# Shaping a minibinder for ribosomal protein bS6

A tryptophan, with its broad indole ring, sits on one of the strands of our target, the small ribosomal subunit protein bS6 from a Deltaproteobacteria bacterium. Nearby lie aliphatic side chains, charged residues and a loop bearing a tyrosine. Our binder is a helical protein of 75 residues. All structures and outcomes here come from computation, not from laboratory measurement.

Target: MQQYETLFVLHPEVPEAHVREIIERAKKLLEGMGAQVGQVHEWGLRDLAYPIQKLRRGNYVVIEYAATGEAVRELERTLRIADEVLRYISVRAAEVTRKVRPSRRKPVRPAAVADAPATVE

Starting binder: SPARRFVRLLARNLRDAGIEVTPDARAEMRSGFNMAGGNVRHIRIALYFALDDHGIHVDQDLYDRLFDRAVREFQ

Predicted structure:
Amino acid sequence: MQQYETLFVLHPEVPEAHVREIIERAKKLLEGMGAQVGQVHEWGLRDLAYPIQKLRRGNYVVIEYAATGEAVRELERTLRIADEVLRYISVRAAEVTRKVRPSRRKPVRPAAVADAPATVE
Amino acid sequence: SPARRFVRLLARNLRDAGIEVTPDARAEMRSGFNMAGGNVRHIRIALYFALDDHGIHVDQDLYDRLFDRAVREFQ
Repeated sequence: MQQYETLFVLHPEVPEAHVREIIERAKKLLEGMGAQVGQVHEWGLRDLAYPIQKLRRGNYVVIEYAATGEAVRELERTLRIADEVLRYISVRAAEVTRKVRPSRRKPVRPAAVADAPATVE
Repeated sequence: SPARRFVRLLARNLRDAGIEVTPDARAEMRSGFNMAGGNVRHIRIALYFALDDHGIHVDQDLYDRLFDRAVREFQ
């Protein structure tokens, strides 16, 4: 179980009642997979600095939840196919609360597979 | 502006790590910064979203480190 945040952007013409339905479906899907849903932040209708699908506005929602990676992937799959969803992204929540003691007395370096650092291009 | 300054710091940190951030991506990042209303958690995901929206896919652990560095530099 890890803490996640998923941001998704809804088509600006989706009615408010439908926005609520979409949010509730997302929460039920996560809960059905054993996730614990935290806060939901509706940032509301916003002007986009860069158009998404030629739209200049979108309705932003962030869901905070604790779940397995499988639950995150299933949520993303449903968002991907939903016509109302313009874009989405999920991240692991920042681990500020586990500002662990990073003392590294003796970091055991298992011989990680040596591979080149990923390049952006 | 605070958005321009923060995005410049983060884009520089990304560039130093080999990740180029296009001007259009920076524009969306600035918008995301303003949208987040000063909430650091919201800034983090909004700017990550902006990068991804422009095809700039950053490993999240690296992004989090560079983001945290930008936060420290911004202060």

Each design alters the template, meaning the best binder so far. The changes are always in the binder.

## Helix 3 and the target's strands

What happens if we change histidine 42 to proline? Predicted affinity falls sharply. In the template, this helix 3 histidine rests against the target's His41 and Trp43; with proline, no reliable placement emerges. Proline removes the imidazole ring and a backbone hydrogen bond donor, so it may cost both the contact and the helix's shape.

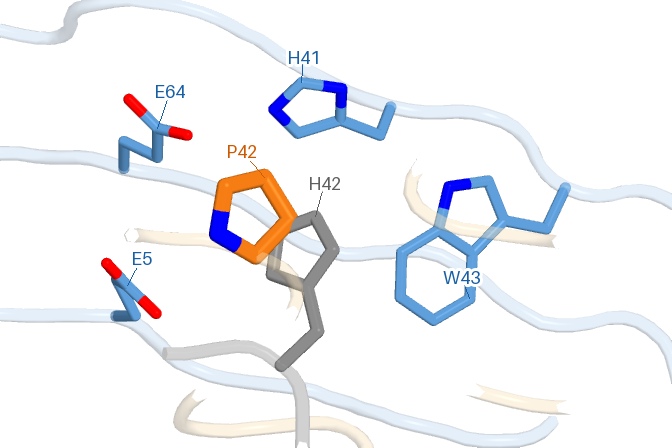
Histidine 42 to proline, with the old side chain gray, the new one orange, and target residues, including His41 and Trp43, blue. Here and below, any dashes link polar atoms that lie close in one sampled model; a bond that most other predictions lack is treated as absent in the text.

How about aspartate 24 to glutamate with isoleucine 45 to proline? The design is predicted to bind far worse, and its position is uncertain. Asp24, in helix 2, meets the target's Tyr50, while Ile45 nestles among the target's Glu5, Thr6, Leu7, Ile89 and Val91. Proline within helix 3 is the likelier culprit, though the pair cannot be separated.

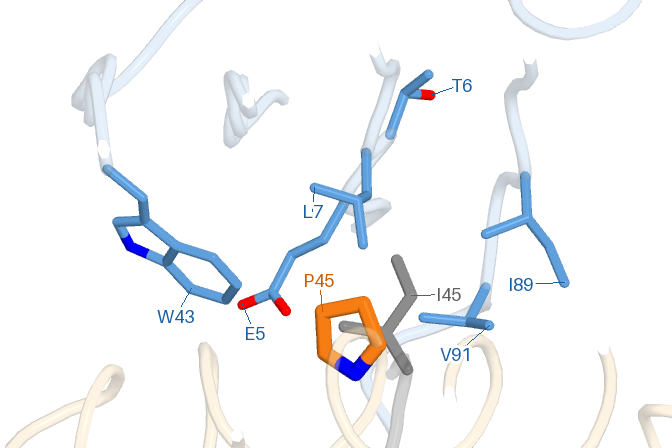
Isoleucine 45 to proline, with the target's Leu7, Ile89 and Val91.

What follows from glutamate 28 to proline and tyrosine 48 to glutamate? Predicted affinity decreases steeply. Pro28, in helix 2, lies closer against the target's Ala49 and Tyr50, but Glu48 only grazes the target's Ile89 and Val91, which the tyrosine covered. The binder moves, parting Asp24 from the target's Tyr50 and Phe49 from its Val9. A carboxylate is probably poor cover for that greasy surface, and proline may also strain its helix.

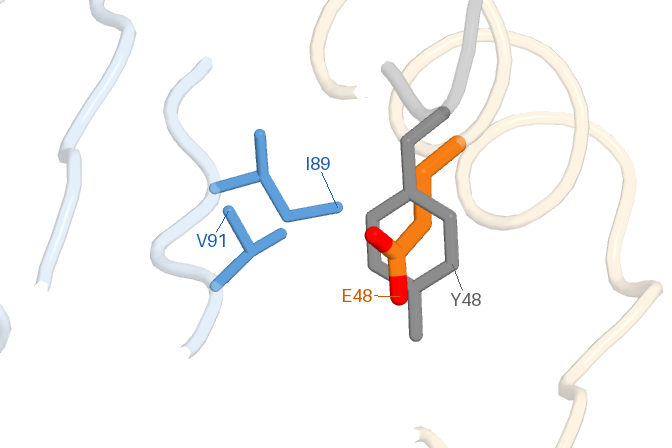
Tyrosine 48 to glutamate, with the target's Ile89 and Val91.

And if tyrosine 48 to glutamate comes with alanine 46 to tryptophan? This design badly underperforms in silico, with no dependable binding arrangement. The small Ala46 fits against the target's Trp43, where another indole may lack room. Glu48 appears in both of these losses, which casts suspicion on it without isolating it.

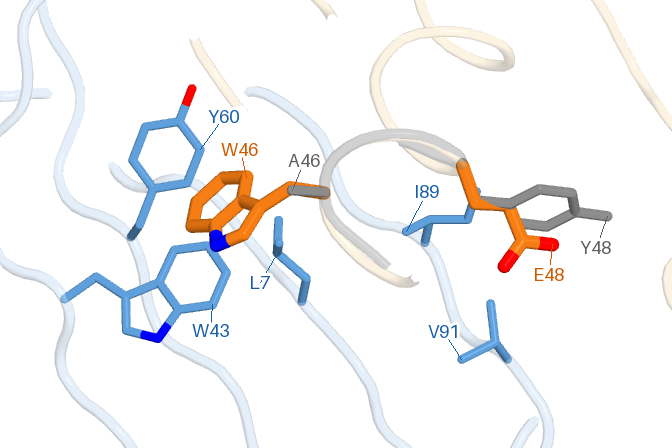
Alanine 46 to tryptophan and tyrosine 48 to glutamate, laid onto the template's pose, with the target's Trp43, Ile89 and Val91.

What do isoleucine 45 to tryptophan and phenylalanine 49 to valine do? Predicted affinity drops a long way, and the complex becomes uncertain. Phe49, one turn along from Ile45, spans the target's Leu7, Val9, Arg87, Tyr88 and Ile89. Enlarging one side chain and shrinking the other plausibly crowds the first site and leaves a gap at the second.

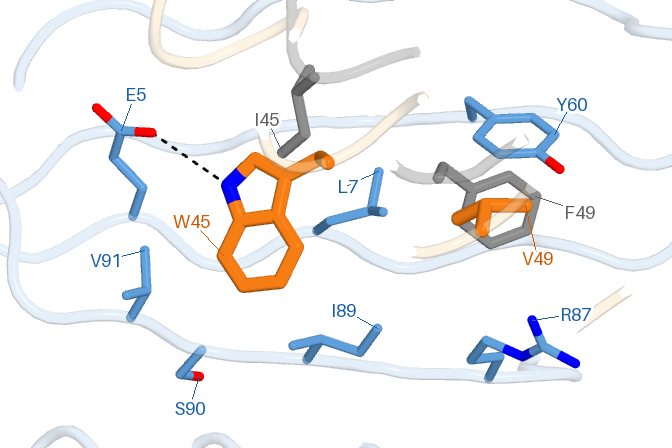
Isoleucine 45 to tryptophan and phenylalanine 49 to valine, with the target's Leu7, Ile89 and Val91.

Where do arginine 44 to glutamate and isoleucine 45 to arginine take us? To a design predicted to bind much worse, with no trustworthy placement. Arg44 lies against the target's Ala94, and a glutamate there could repel the target's nearby Glu5. Arg45, meanwhile, would bring charge into a largely hydrophobic site.

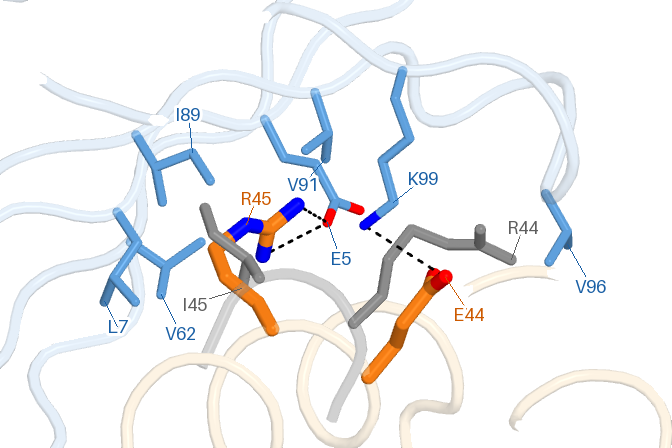
Arginine 44 to glutamate and isoleucine 45 to arginine, with the target's Glu5, Leu7, Ile89 and Val91.

What about phenylalanine 49 to glutamate and glutamine 60 to tyrosine? Predicted affinity falls heavily, leaving the binder's position unresolved. Glutamate would put a charge where the ring covered the target's Leu7 and Val9. Gln60, in helix 4, touches the target's Val91 and hydrogen-bonds to the backbone of its Arg92, a bond tyrosine may not reproduce. The starting binder remains the template.

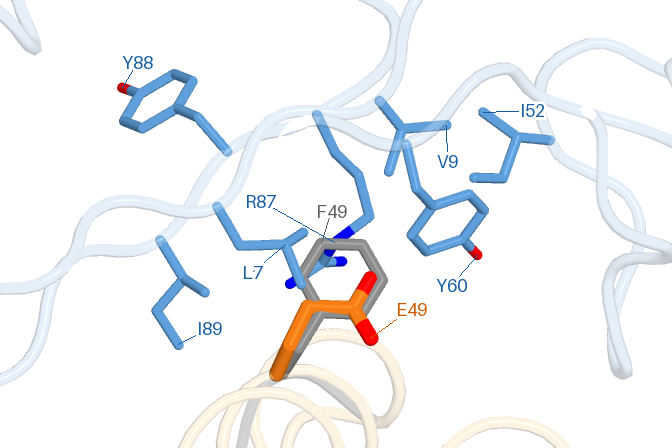
Phenylalanine 49 to glutamate, with the target's Leu7, Val9, Arg87 and Ile89.

## The rim and the tryptophan patch

How does the binder fare with alanine 27 to valine and aspartate 68 to asparagine? Predicted affinity rises, and both changes enter the template. Ala27, in helix 2, merely brushes the target's Ala49, whereas Val27 reaches its Tyr50. As the binder resettles, Glu28 also meets the target's Ala49. Position 68 makes no lasting contact either way, so closer packing against the loop is the likelier explanation.

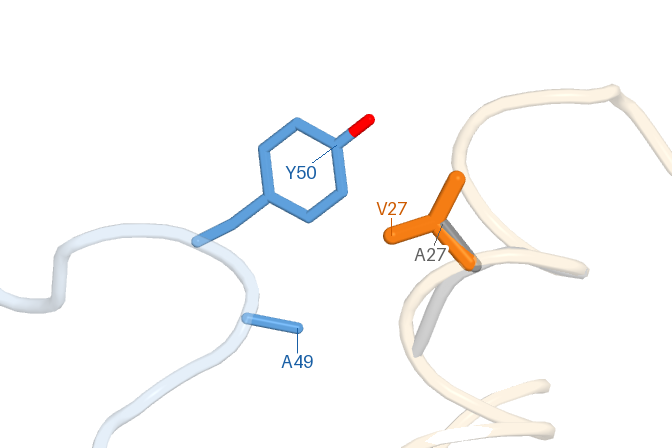
Alanine 27 to valine, with the old binder laid onto the new pose beside the target's Ala49 and Tyr50.

What comes of valine 40 to glutamate and arginine 72 to glutamate? Predicted affinity decreases. Neither position, in helices 3 and 4, steadily touches the target before or after, so direct contacts do not explain this. The binder does shift: His42 gains hydrogen bonds to the target's His41 and Glu64, and Phe49 reaches its Tyr60, but Ile45 leaves its Ile89 and Arg44 leaves its Ala93.

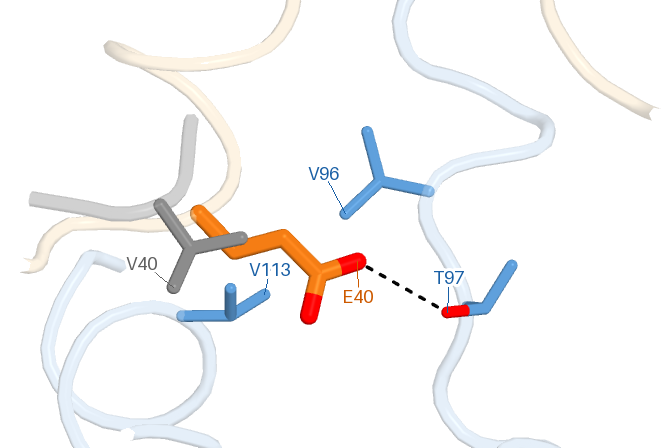
Valine 40 to glutamate, with the target's Val96, Thr97 and Val113.

Suppose we change histidine 42 to phenylalanine and aspartate 61 to glutamine? The design is predicted to bind far worse and cannot be placed reliably. In this template, His42 hydrogen-bonds to the target's Trp43, and Asp61 in helix 4 forms a salt bridge with its Arg92. Phenylalanine keeps a ring but lacks polar atoms, and glutamine lacks charge, so either loss could matter.

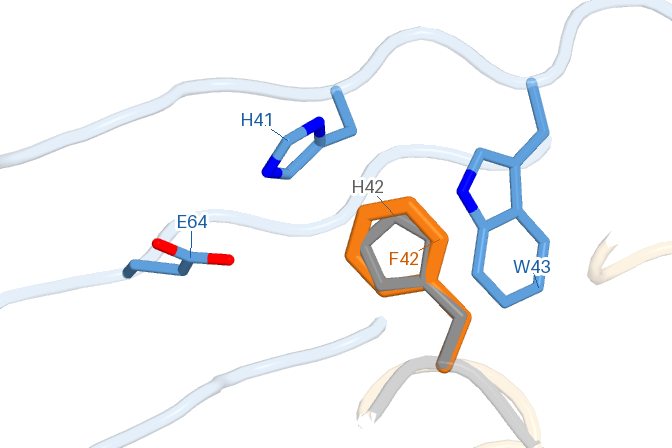
Histidine 42 to phenylalanine, laid onto the template's pose, with the target's His41, Trp43 and Glu64.

What is the effect of arginine 5 to tyrosine with methionine 35 to tryptophan? Predicted affinity falls sharply. Met35, in helix 2, lies across the target's Trp43, Arg46 and Tyr60; tryptophan loses Tyr60. The binder repositions, and Tyr5 in helix 1 finds Arg109 and Pro110 in the target's tail, while Val40, Phe74 and Gln75 pick up other tail residues. These additions apparently do not compensate.

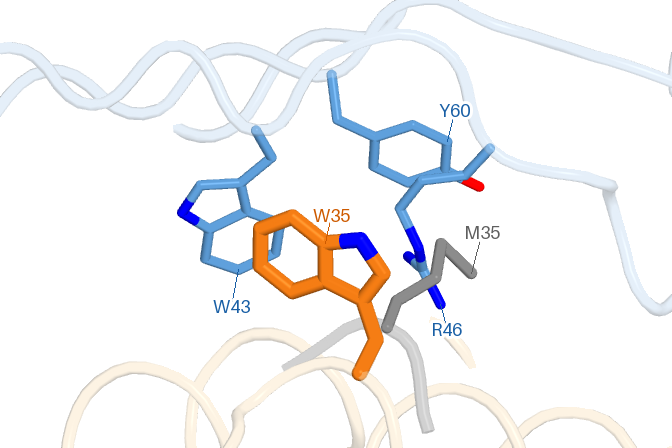
Methionine 35 to tryptophan, with the target's Trp43, Arg46 and Tyr60.

And methionine 35 to glutamine, with asparagine 68 to phenylalanine? This design underperforms the template in silico. In the shifted complex, Gln35 keeps the target's Arg46 but loses both aromatic partners, while Phe68 reaches the target's Ala94 and Val96. Both replacements at position 35 lose Tyr60, suggesting that a flexible, nonpolar chain suits this patch.

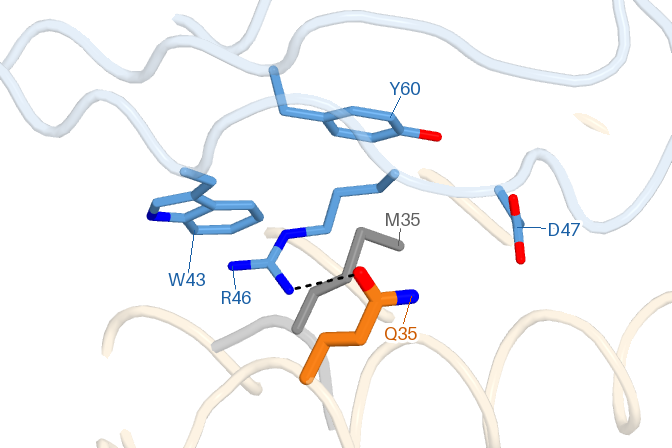
Methionine 35 to glutamine, with the target's Trp43, Arg46 and Tyr60.

## Around the target's Arg87 and tyrosine loop

What does aspartate 53 to serine do on its own? Predicted affinity increases, and Ser53 joins the template. This helix 3 position trades a salt bridge with the target's Arg87 for a hydrogen bond, and the binder adjusts its seat. The binder's Asp52 pairs with that arginine from the start, so a second carboxylate may add little while being costly to strip of water.

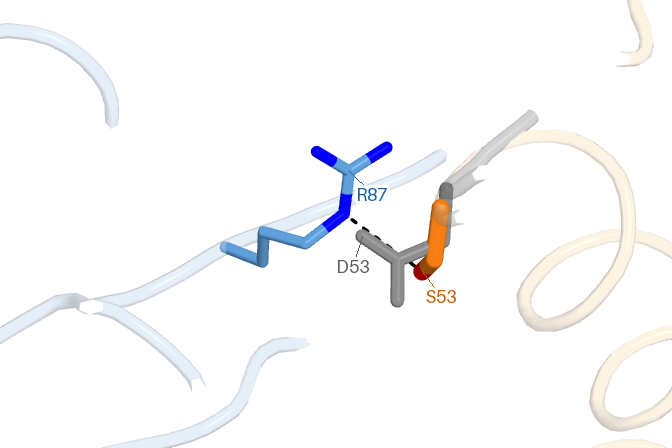
Aspartate 53 to serine, with the target's Arg87.

What if we then change serine 53 to histidine and asparagine 68 to proline? The design outperforms the template in silico and replaces it. His53 gives up the hydrogen bond but lies against the target's Tyr50, Ile52 and Arg87. With the accompanying shift, Glu28 meets the target's Tyr50, Phe49 reaches its Ile52, and Arg44 forms a salt bridge with its Glu5. A ring linking loop and strand is a plausible cause, although Pro68, with no steady contact, could act indirectly.

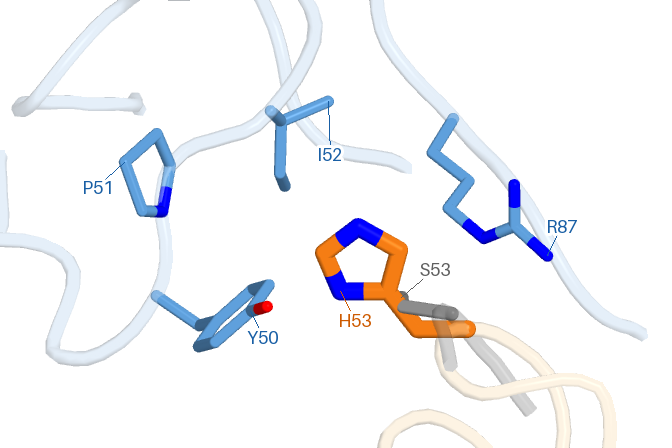
Serine 53 to histidine, with the target's Tyr50, Pro51, Ile52 and Arg87.

How do arginine 44 to lysine and phenylalanine 49 to tyrosine compare? Predicted affinity falls. Lys44 keeps a hydrogen bond to the backbone of the target's Arg92 but loses its Glu5, Ala93 and Ala94. Tyr49 loses the target's Ile52 and Tyr88. As the binder moves, Gln60 leaves the target's Val91 and gains a bond to its Ser90 backbone. Arginine's broad tip and phenylalanine's bare ring seem to fit more closely than their near relatives.

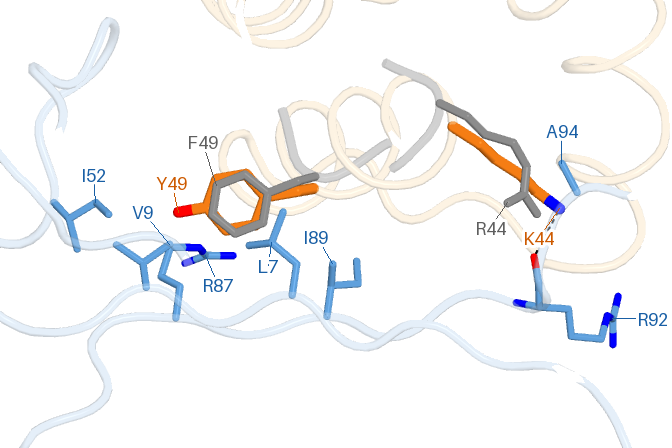
Arginine 44 to lysine and phenylalanine 49 to tyrosine, with the target's Leu7, Ile52, Arg92 and Ala94.

What happens with aspartate 52 to lysine and proline 68 to asparagine? The design is predicted to bind worse. Lys52 still touches the target's Ile89 but loses the salt bridge and backbone hydrogen bond to its Arg87, probably because like charges now meet. Asn68 only skims the target's Val96 and Thr97. Val27 replaces Glu28 against the target's Tyr50, and Phe49 slips off its Ile52.

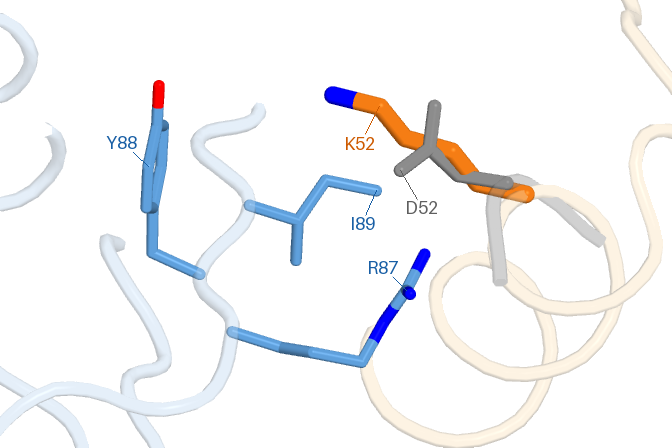
Aspartate 52 to lysine, with the target's Arg87, Tyr88 and Ile89.

What do we get from serine 31 to phenylalanine and phenylalanine 74 to tyrosine? Predicted affinity decreases. Ser31, in helix 2, hardly reaches the target's Ala49, while Phe31 presses against its Asp47 and Ala49; position 74 stays out of steady contact. The binder shifts and gains a hydrogen bond from His53 to the target's Pro51 backbone, among other contacts. However, Arg44 loses the target's Glu5, Glu28 its Tyr50, and Phe49 its Tyr88. The added bulk may lever the binder out of register.

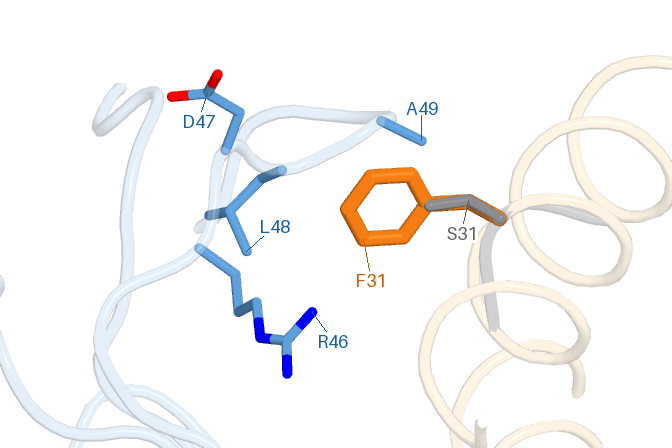
Serine 31 to phenylalanine, with the old binder laid onto the new pose beside the target's Asp47 and Ala49.

## The whole interface

The best design carries Val27, His53 and Pro68. It is predicted to bind far better than the starting binder, and its interface is modelled with confidence.

Final binder: SPARRFVRLLARNLRDAGIEVTPDARVEMRSGFNMAGGNVRHIRIALYFALDHHGIHVDQDLYDRLFPRAVREFQ

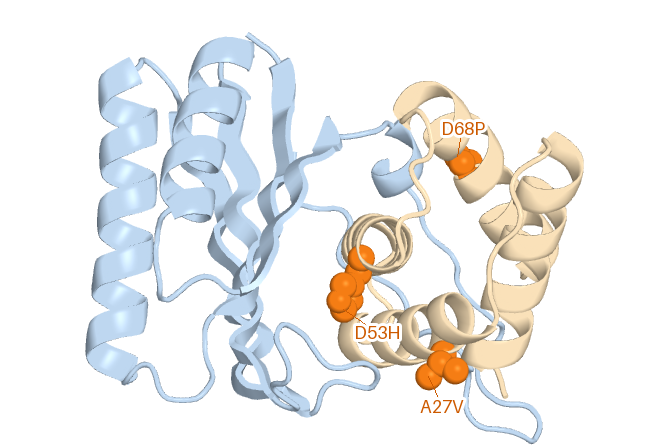
The final complex, with the target pale blue, the binder pale orange, and side chains that differ from the start as orange spheres.

So what does this target want? The predictions favor a helix that lays Ile45, Tyr48 and Phe49 over the target's hydrophobic strand residues Leu7, Val9, Ile89 and Val91. Around the target's Trp43, they favor a flexible, nonpolar Met35, a polar ring at 42 and a small Ala46.

At the edges, they favor Arg41 and Arg44 facing the target's Glu5, Asp52 facing its Arg87, and Gln60 and Asp61 at its Arg92. Position 53 fares better without a negative charge, and the best design has a histidine there, reaching the target's Tyr50 and Ile52.

The predictions disfavor proline within helix 3's binding face, charges on the hydrophobic patch, lysine opposite the target's Arg87, and oversized rings at 31, 35, 45 or 46. Most of these lessons come from paired changes, so they are inferences about individual positions.